The target is the negative regulator of transcription from an Escherichia phage: MHMNKRTNRQDWHRADIVAELRKRNMSLAELGRSNHLSSSTLKNALDKRYPKAEKIIADALGMTPQDIWPSRY

The starting binder is an antibody Fv: VH: EVQLVQSGAEVKKPGESLKISCKGSGYTDDDFRIGWVRQMPGKGLEWMGMINLDLSTIRYSPSFQGQVTISADKSITTAYLQWSSLKASDTAMYYCARIMRVGSEPEEDPWGQGTLVTVSS VL: DIVMTQTPLSSPVTLGQPASISCRSSQSLVFGFGINLLSWLQQRPGQPPRLLIYKASDRLSGVPDRFSGSGAGTDFTLKISRVEAEDVGVYYCMQVFAVNRTFGGGTKVEIK

Numbering is sequential along each chain. Binder residues carry a VH or VL label, and unlabelled residues belong to the target. All structures and binding effects described here are computed, and none has been measured.

The site has two neighbouring parts. VH meets Asp59 with several polar side chains, while its CDR-H3 loop runs along Gly62, Met63 and Thr64 and reaches Asp67. VL covers Trp12, Glu20, Lys23, Arg24 and Met26, and shares Met63 with VH. Each candidate is made from the running best, initially the starting Fv, and is compared with it.

The first candidate carries VH p.Arg101Asn in CDR-H3, where arginine lies against Thr64 and forms a salt bridge with Asp67. Computed binding probably goes down, and the substitution is dropped. Asparagine still touches Thr64, but the salt bridge disappears, as does the backbone hydrogen bond between VH Val102 and Gly62. Either loss could contribute.

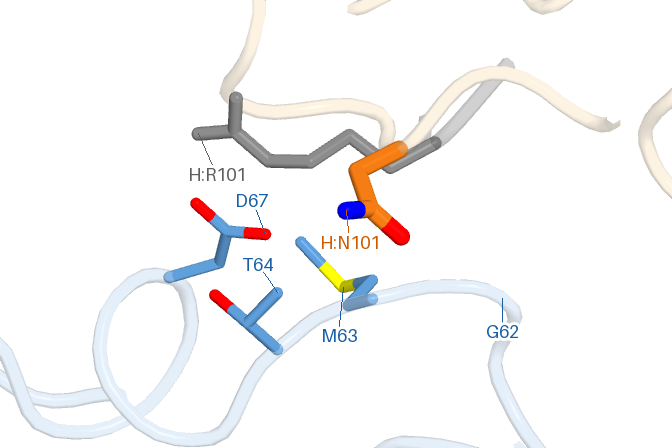
VH p.Arg101Asn beside Gly62, Met63, Thr64 and Asp67, with the old side chain gray, the new one orange and target residues blue. Here and below, any dashes link polar atoms that lie close in one sampled model; the discussion ignores those that don't recur across predictions.

VH p.Arg101Ser replaces the same salt-bridging arginine with a still smaller residue. Predicted affinity is about the same, so arginine stays. Serine hydrogen-bonds to Asp67 and touches Met63, which may compensate for the lost charge pair.

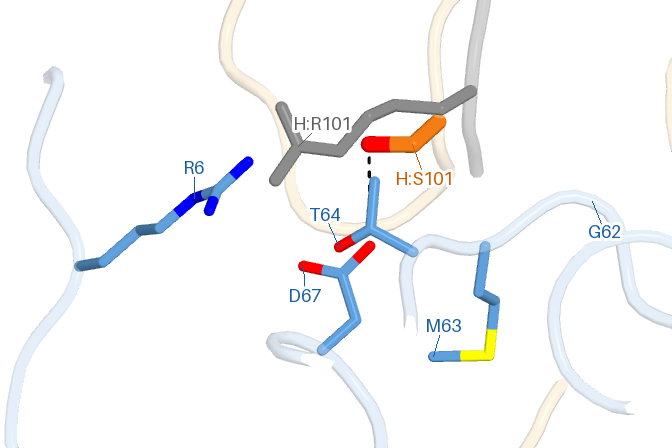
VH p.Arg101Ser near Met63, Thr64 and Asp67.

In CDR-H2, VH p.Thr57Ile removes a hydroxyl group from a residue that hydrogen-bonds to Asp59. The substitution is predicted to strengthen binding, and this candidate becomes the running best. Isoleucine rests against Ile56 and Asp59. Because Asp59 has other polar partners, added nonpolar contact may be worth more here than one hydrogen bond.

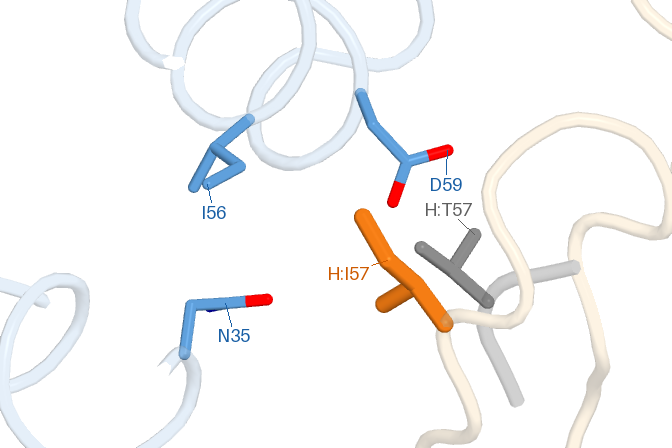
VH p.Thr57Ile with Asn35, Ile56 and Asp59.

VL p.Phe33Gly deletes a CDR-L1 ring that touches Met1. Computed binding hardly moves, and phenylalanine is retained. Glycine makes no lasting contact, suggesting that the ring's contact with the target's N-terminus is worth little.

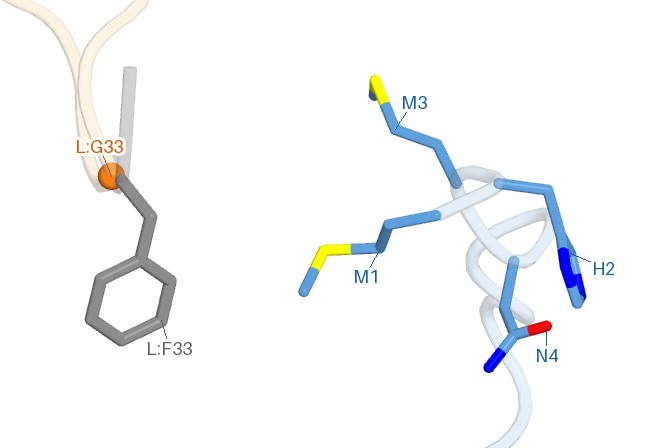
VL p.Phe33Gly beside Met1, His2, Met3 and Asn4.

The next candidate combines VH p.Ile57Tyr with VL p.Phe33Trp, replacing the isoleucine on Ile56 and Asp59 and the phenylalanine on Met1. Predicted affinity falls, and neither is kept. Tyrosine reaches Met26, Leu31, Asp59 and Ala60, and tryptophan hydrogen-bonds to Met1 and His2. However, VH Asn52 and VH Leu55 lose their packing against Asp59 and Lys55, respectively. Disturbance of CDR-H2 is a possible cause, but the two substitutions cannot be judged separately.

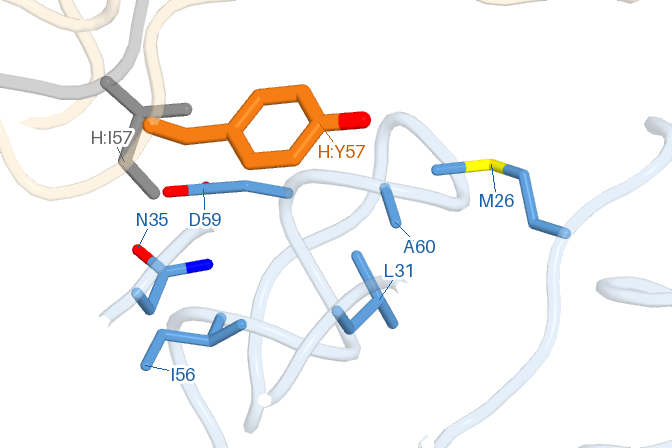
VH p.Ile57Tyr among Met26, Leu31, Ile56, Asp59 and Ala60.

VL p.Gly32Leu adds a side chain to a CDR-L1 residue whose backbone hydrogen-bonds to Glu20. Predicted binding is essentially unchanged, and the running best stands. Leucine preserves that bond and reaches Trp12 and Asp16. Changes elsewhere, including the approach of VH Asp31 to the like-charged Asp59, may offset the gain.

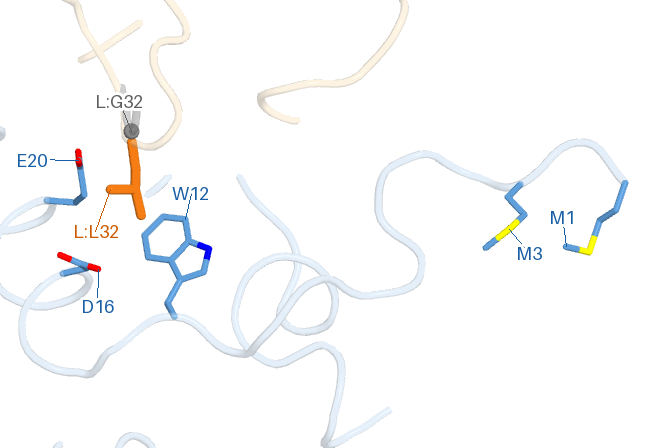
VL p.Gly32Leu with Trp12, Asp16 and Glu20.

One position earlier, VL p.Phe31Met replaces a ring that contacts Met3, Trp12, Glu20 and Met63. Computed binding goes up slightly, and methionine is carried forward. It settles against Trp12, Leu61 and Met63, a hydrophobic patch that a flexible side chain may fit a little better than a rigid ring.

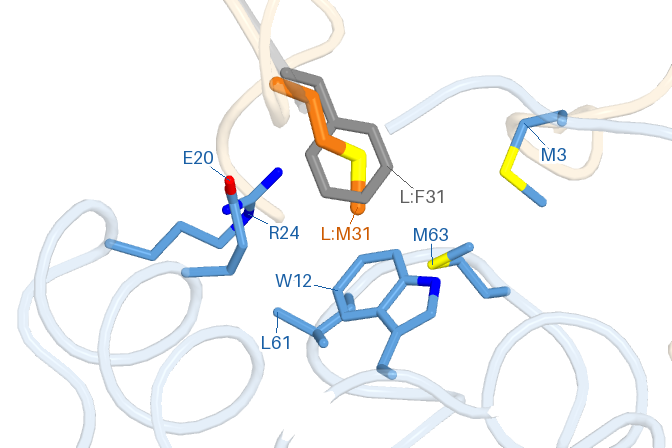
VL p.Phe31Met among Trp12, Glu20, Leu61 and Met63.

VH p.Leu55Asp and VH p.Arg59Tyr come together in CDR-H2, where the leucine lies against Lys55 and Asp59 and the arginine forms a salt bridge with Asp59. The pair is predicted to weaken binding and is set aside. Tyrosine touches Asp59 without pairing with its charge, while the new aspartate brings another negative charge close by. Repulsion is a plausible explanation, although neither substitution is tested alone.

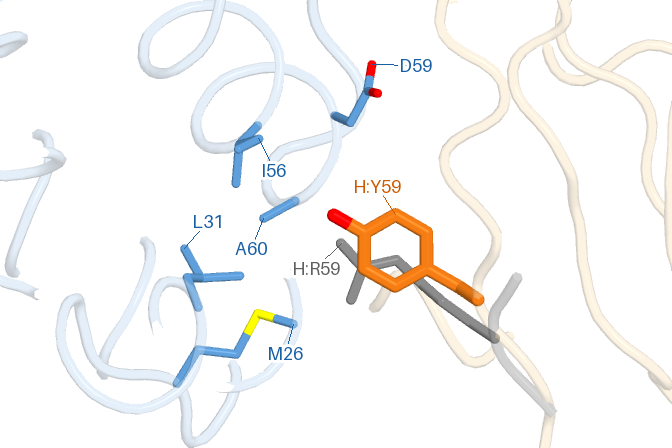
VH p.Arg59Tyr near Met26, Ile56, Asp59 and Ala60.

Another candidate joins VH p.Arg33His in CDR-H1 with VL p.Phe97Trp in CDR-L3. The arginine touches Gly62, while the phenylalanine lies along Lys23 and Arg24 and hydrogen-bonds to Arg24 through its backbone. Computed binding goes down, so both old residues remain. Histidine hydrogen-bonds to Asp59 and tryptophan keeps the old ring's contacts, but the binder shifts on the target and VH loses packing at Thr64 and Asp59. Either substitution could be responsible.

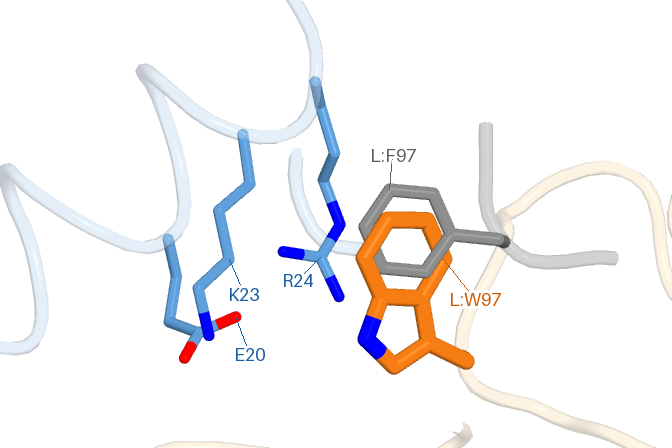
VL p.Phe97Trp with Glu20, Lys23 and Arg24.

VL p.Phe97Gln changes only that ring on Lys23 and Arg24. Predicted affinity falls, and the candidate is discarded. Glutamine keeps the backbone bond and the packing at Arg24 but loses Lys23. Lysine and arginine have long hydrocarbon stems, which a phenyl ring probably covers better than a polar amide does.

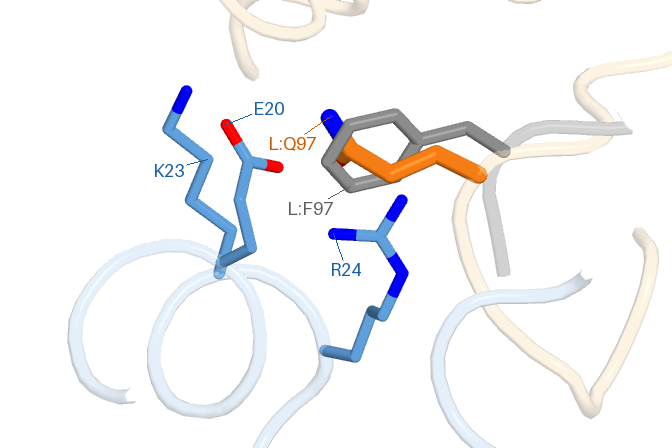
VL p.Phe97Gln with Glu20, Lys23 and Arg24.

VL p.Gly32Leu returns, now next to VL Met31, again replacing a glycine that offers only its backbone bond to Glu20. This time predicted affinity rises, giving a new running best. Leucine retains the bond and packs against Glu20 as well as Trp12 and Asp16. The earlier leucine candidate differs only in having VL Phe31, so the more flexible neighbour may let leucine seat more fully.

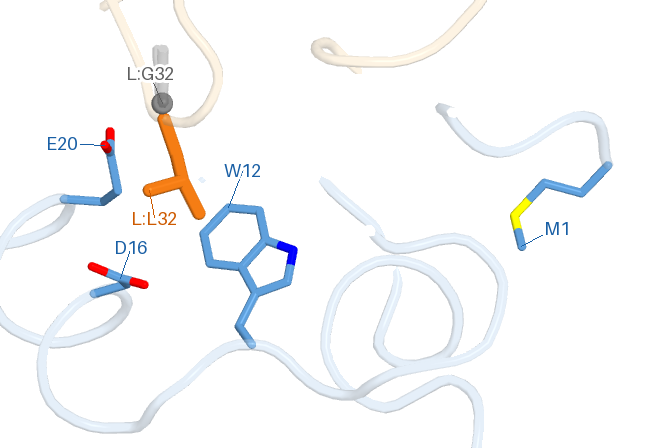
VL p.Gly32Leu near Met1, Trp12, Asp16 and Glu20.

VH p.Leu53Phe alters a CDR-H2 residue with no persistent target contact. Computed binding stays level, and leucine is kept. The ring finds no partner either, which probably explains the indifference.

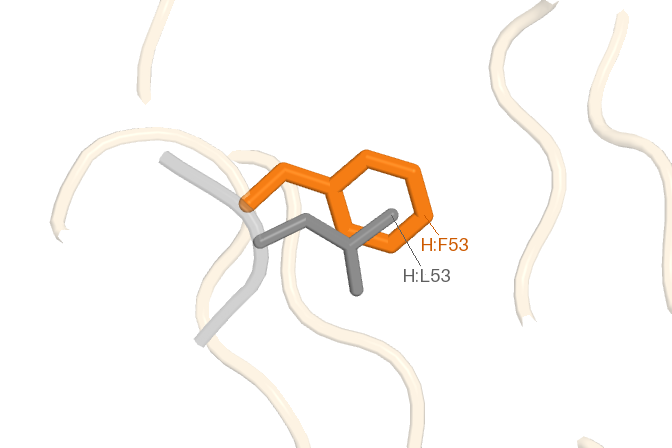
VH p.Leu53Phe, with no target residue close enough to draw.

In CDR-H3, VH p.Gly103Leu replaces a glycine that only grazes Met63. It is predicted to weaken binding and is not adopted. Leucine contacts Trp12 and Asp67, and its backbone hydrogen-bonds to Asp67. Meanwhile VH Arg101 loses its salt bridge and approaches the like-charged Lys5, and VH Val102 loses its backbone bond to Gly62. In this loop, the added bulk appears to displace useful contacts.

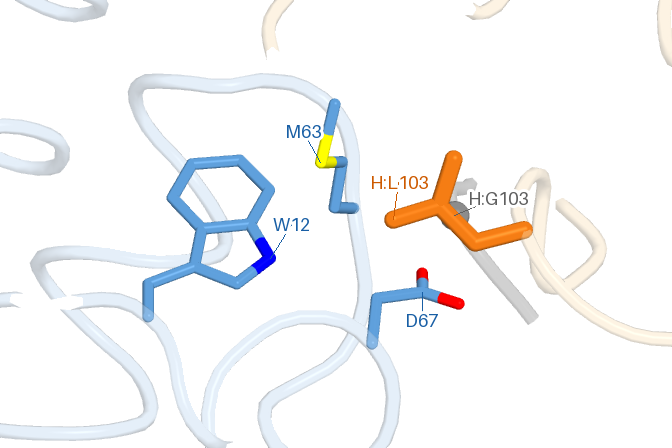
VH p.Gly103Leu near Trp12, Met63 and Asp67, with the old binder laid onto the new pose.

VH p.Ile57Arg is then paired with VH p.Gly103Val. In the running best, the isoleucine now only brushes Asn35 and Asp59, as the glycine does Met63. Computed binding goes down, and both substitutions are dropped. Arginine hydrogen-bonds to Ser34 and Asn35, and valine engages Asp67. The VH Arg101 salt bridge and the bond from VH Val102 to Gly62 vanish again, hinting at similar crowding, though the new arginine may share the blame.

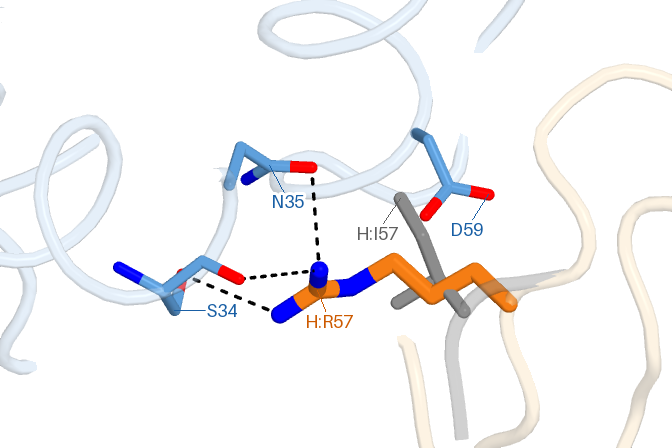
VH p.Ile57Arg with Ser34, Asn35 and Asp59.

VL p.Met31Gly removes the side chain lying against Trp12 and Met63. Predicted affinity falls sharply, and methionine stays. Glycine makes only glancing contact with Glu20, and leaving the hydrophobic patch uncovered is the likely cost.

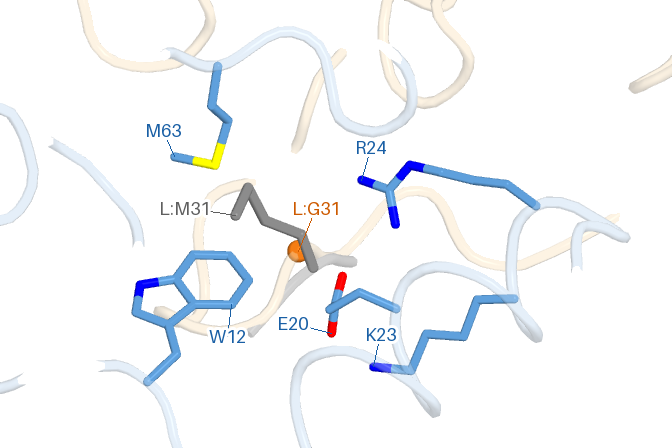
VL p.Met31Gly among Trp12, Glu20, Arg24 and Met63.

VH p.Arg101Ser and VH p.Gly103Leu are now combined, replacing the arginine paired with Asp67 and the glycine at the edge of Met63. Computed binding goes up, and the candidate becomes the running best. Serine hydrogen-bonds to Asp67, leucine lies against it, and both touch Met63. Serine alone makes little difference in the starting Fv and leucine alone is unfavorable, so the gain appears to belong to the pair. The smaller residue probably makes room for leucine while still supplying a partner for Asp67.

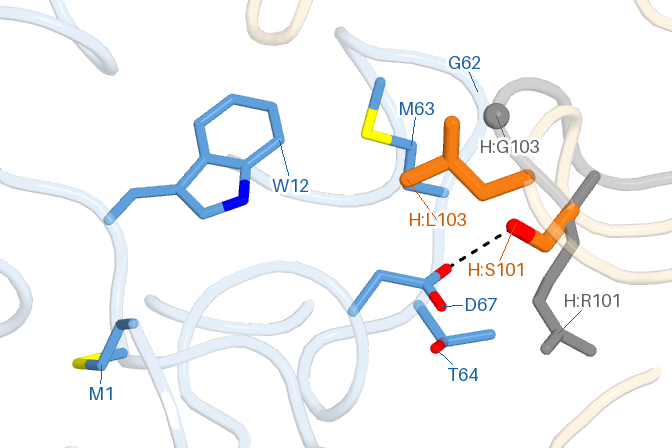
VH p.Arg101Ser and VH p.Gly103Leu with Trp12, Gly62, Met63 and Asp67.

VH p.Arg59Ala truncates the arginine that forms a salt bridge with the target's Asp59. Predicted affinity holds roughly steady, and the running best is unchanged. Alanine has no stable contact, but VH Arg33 takes up a salt bridge with Asp59, which may cover the loss.

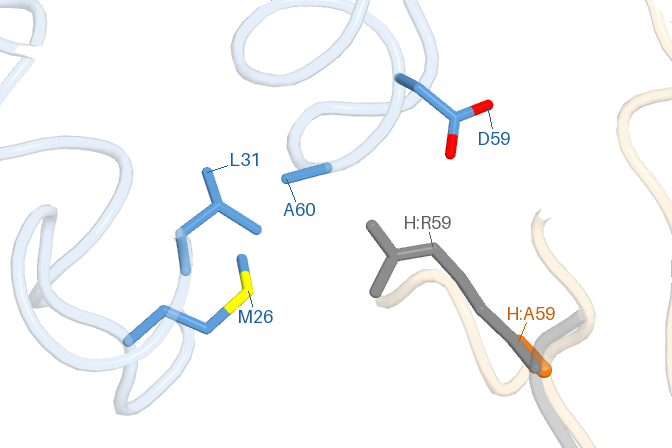
VH p.Arg59Ala near Met26, Leu31, Asp59 and Ala60.

The best design overall carries VH p.Thr57Ile, VH p.Arg101Ser, VH p.Gly103Leu, VL p.Phe31Met and VL p.Gly32Leu. It is predicted to bind far more strongly than the starting Fv, and its interface is modelled with confidence.

Its sequence is: VH: EVQLVQSGAEVKKPGESLKISCKGSGYTDDDFRIGWVRQMPGKGLEWMGMINLDLSIIRYSPSFQGQVTISADKSITTAYLQWSSLKASDTAMYYCARIMSVLSEPEEDPWGQGTLVTVSS VL: DIVMTQTPLSSPVTLGQPASISCRSSQSLVMLFGINLLSWLQQRPGQPPRLLIYKASDRLSGVPDRFSGSGAGTDFTLKISRVEAEDVGVYYCMQVFAVNRTFGGGTKVEIK

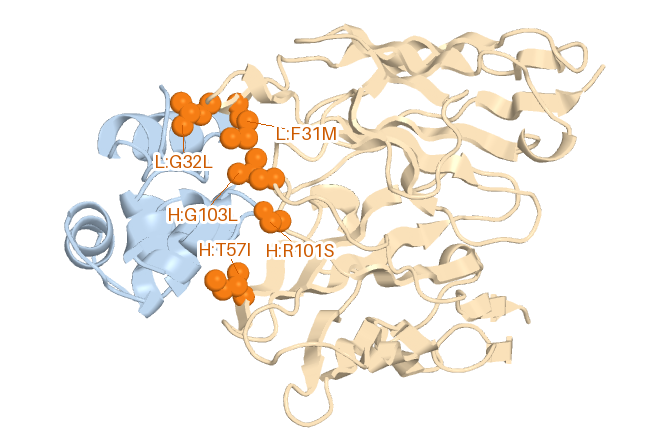
The final complex, with the target pale blue, the binder pale orange and side chains that differ from the start as orange spheres.

Against this target, the predictions favor nonpolar cover for Trp12 and Met63, supplied by a flexible VL Met31 with VL Leu32 beside it, and a phenyl ring at VL position 97 across Lys23 and Arg24. In CDR-H3 they favor a small hydrogen-bonding residue at VH position 101 together with leucine at VH position 103, with the backbone bond from VH Val102 to Gly62 intact. Around Asp59 they favor nonpolar VH Leu55 and VH Ile57 alongside polar partners, namely VH Asn52 and an arginine, which can apparently come from VH position 59 or 33.

The predictions argue against stripping the side chain from VL position 31, exchanging the VL Phe97 ring for a polar amide, or enlarging VH position 103 while VH Arg101 remains. Evidence from paired substitutions also cautions, less firmly, against negative charge near Asp59 and against tyrosine or arginine at VH position 57.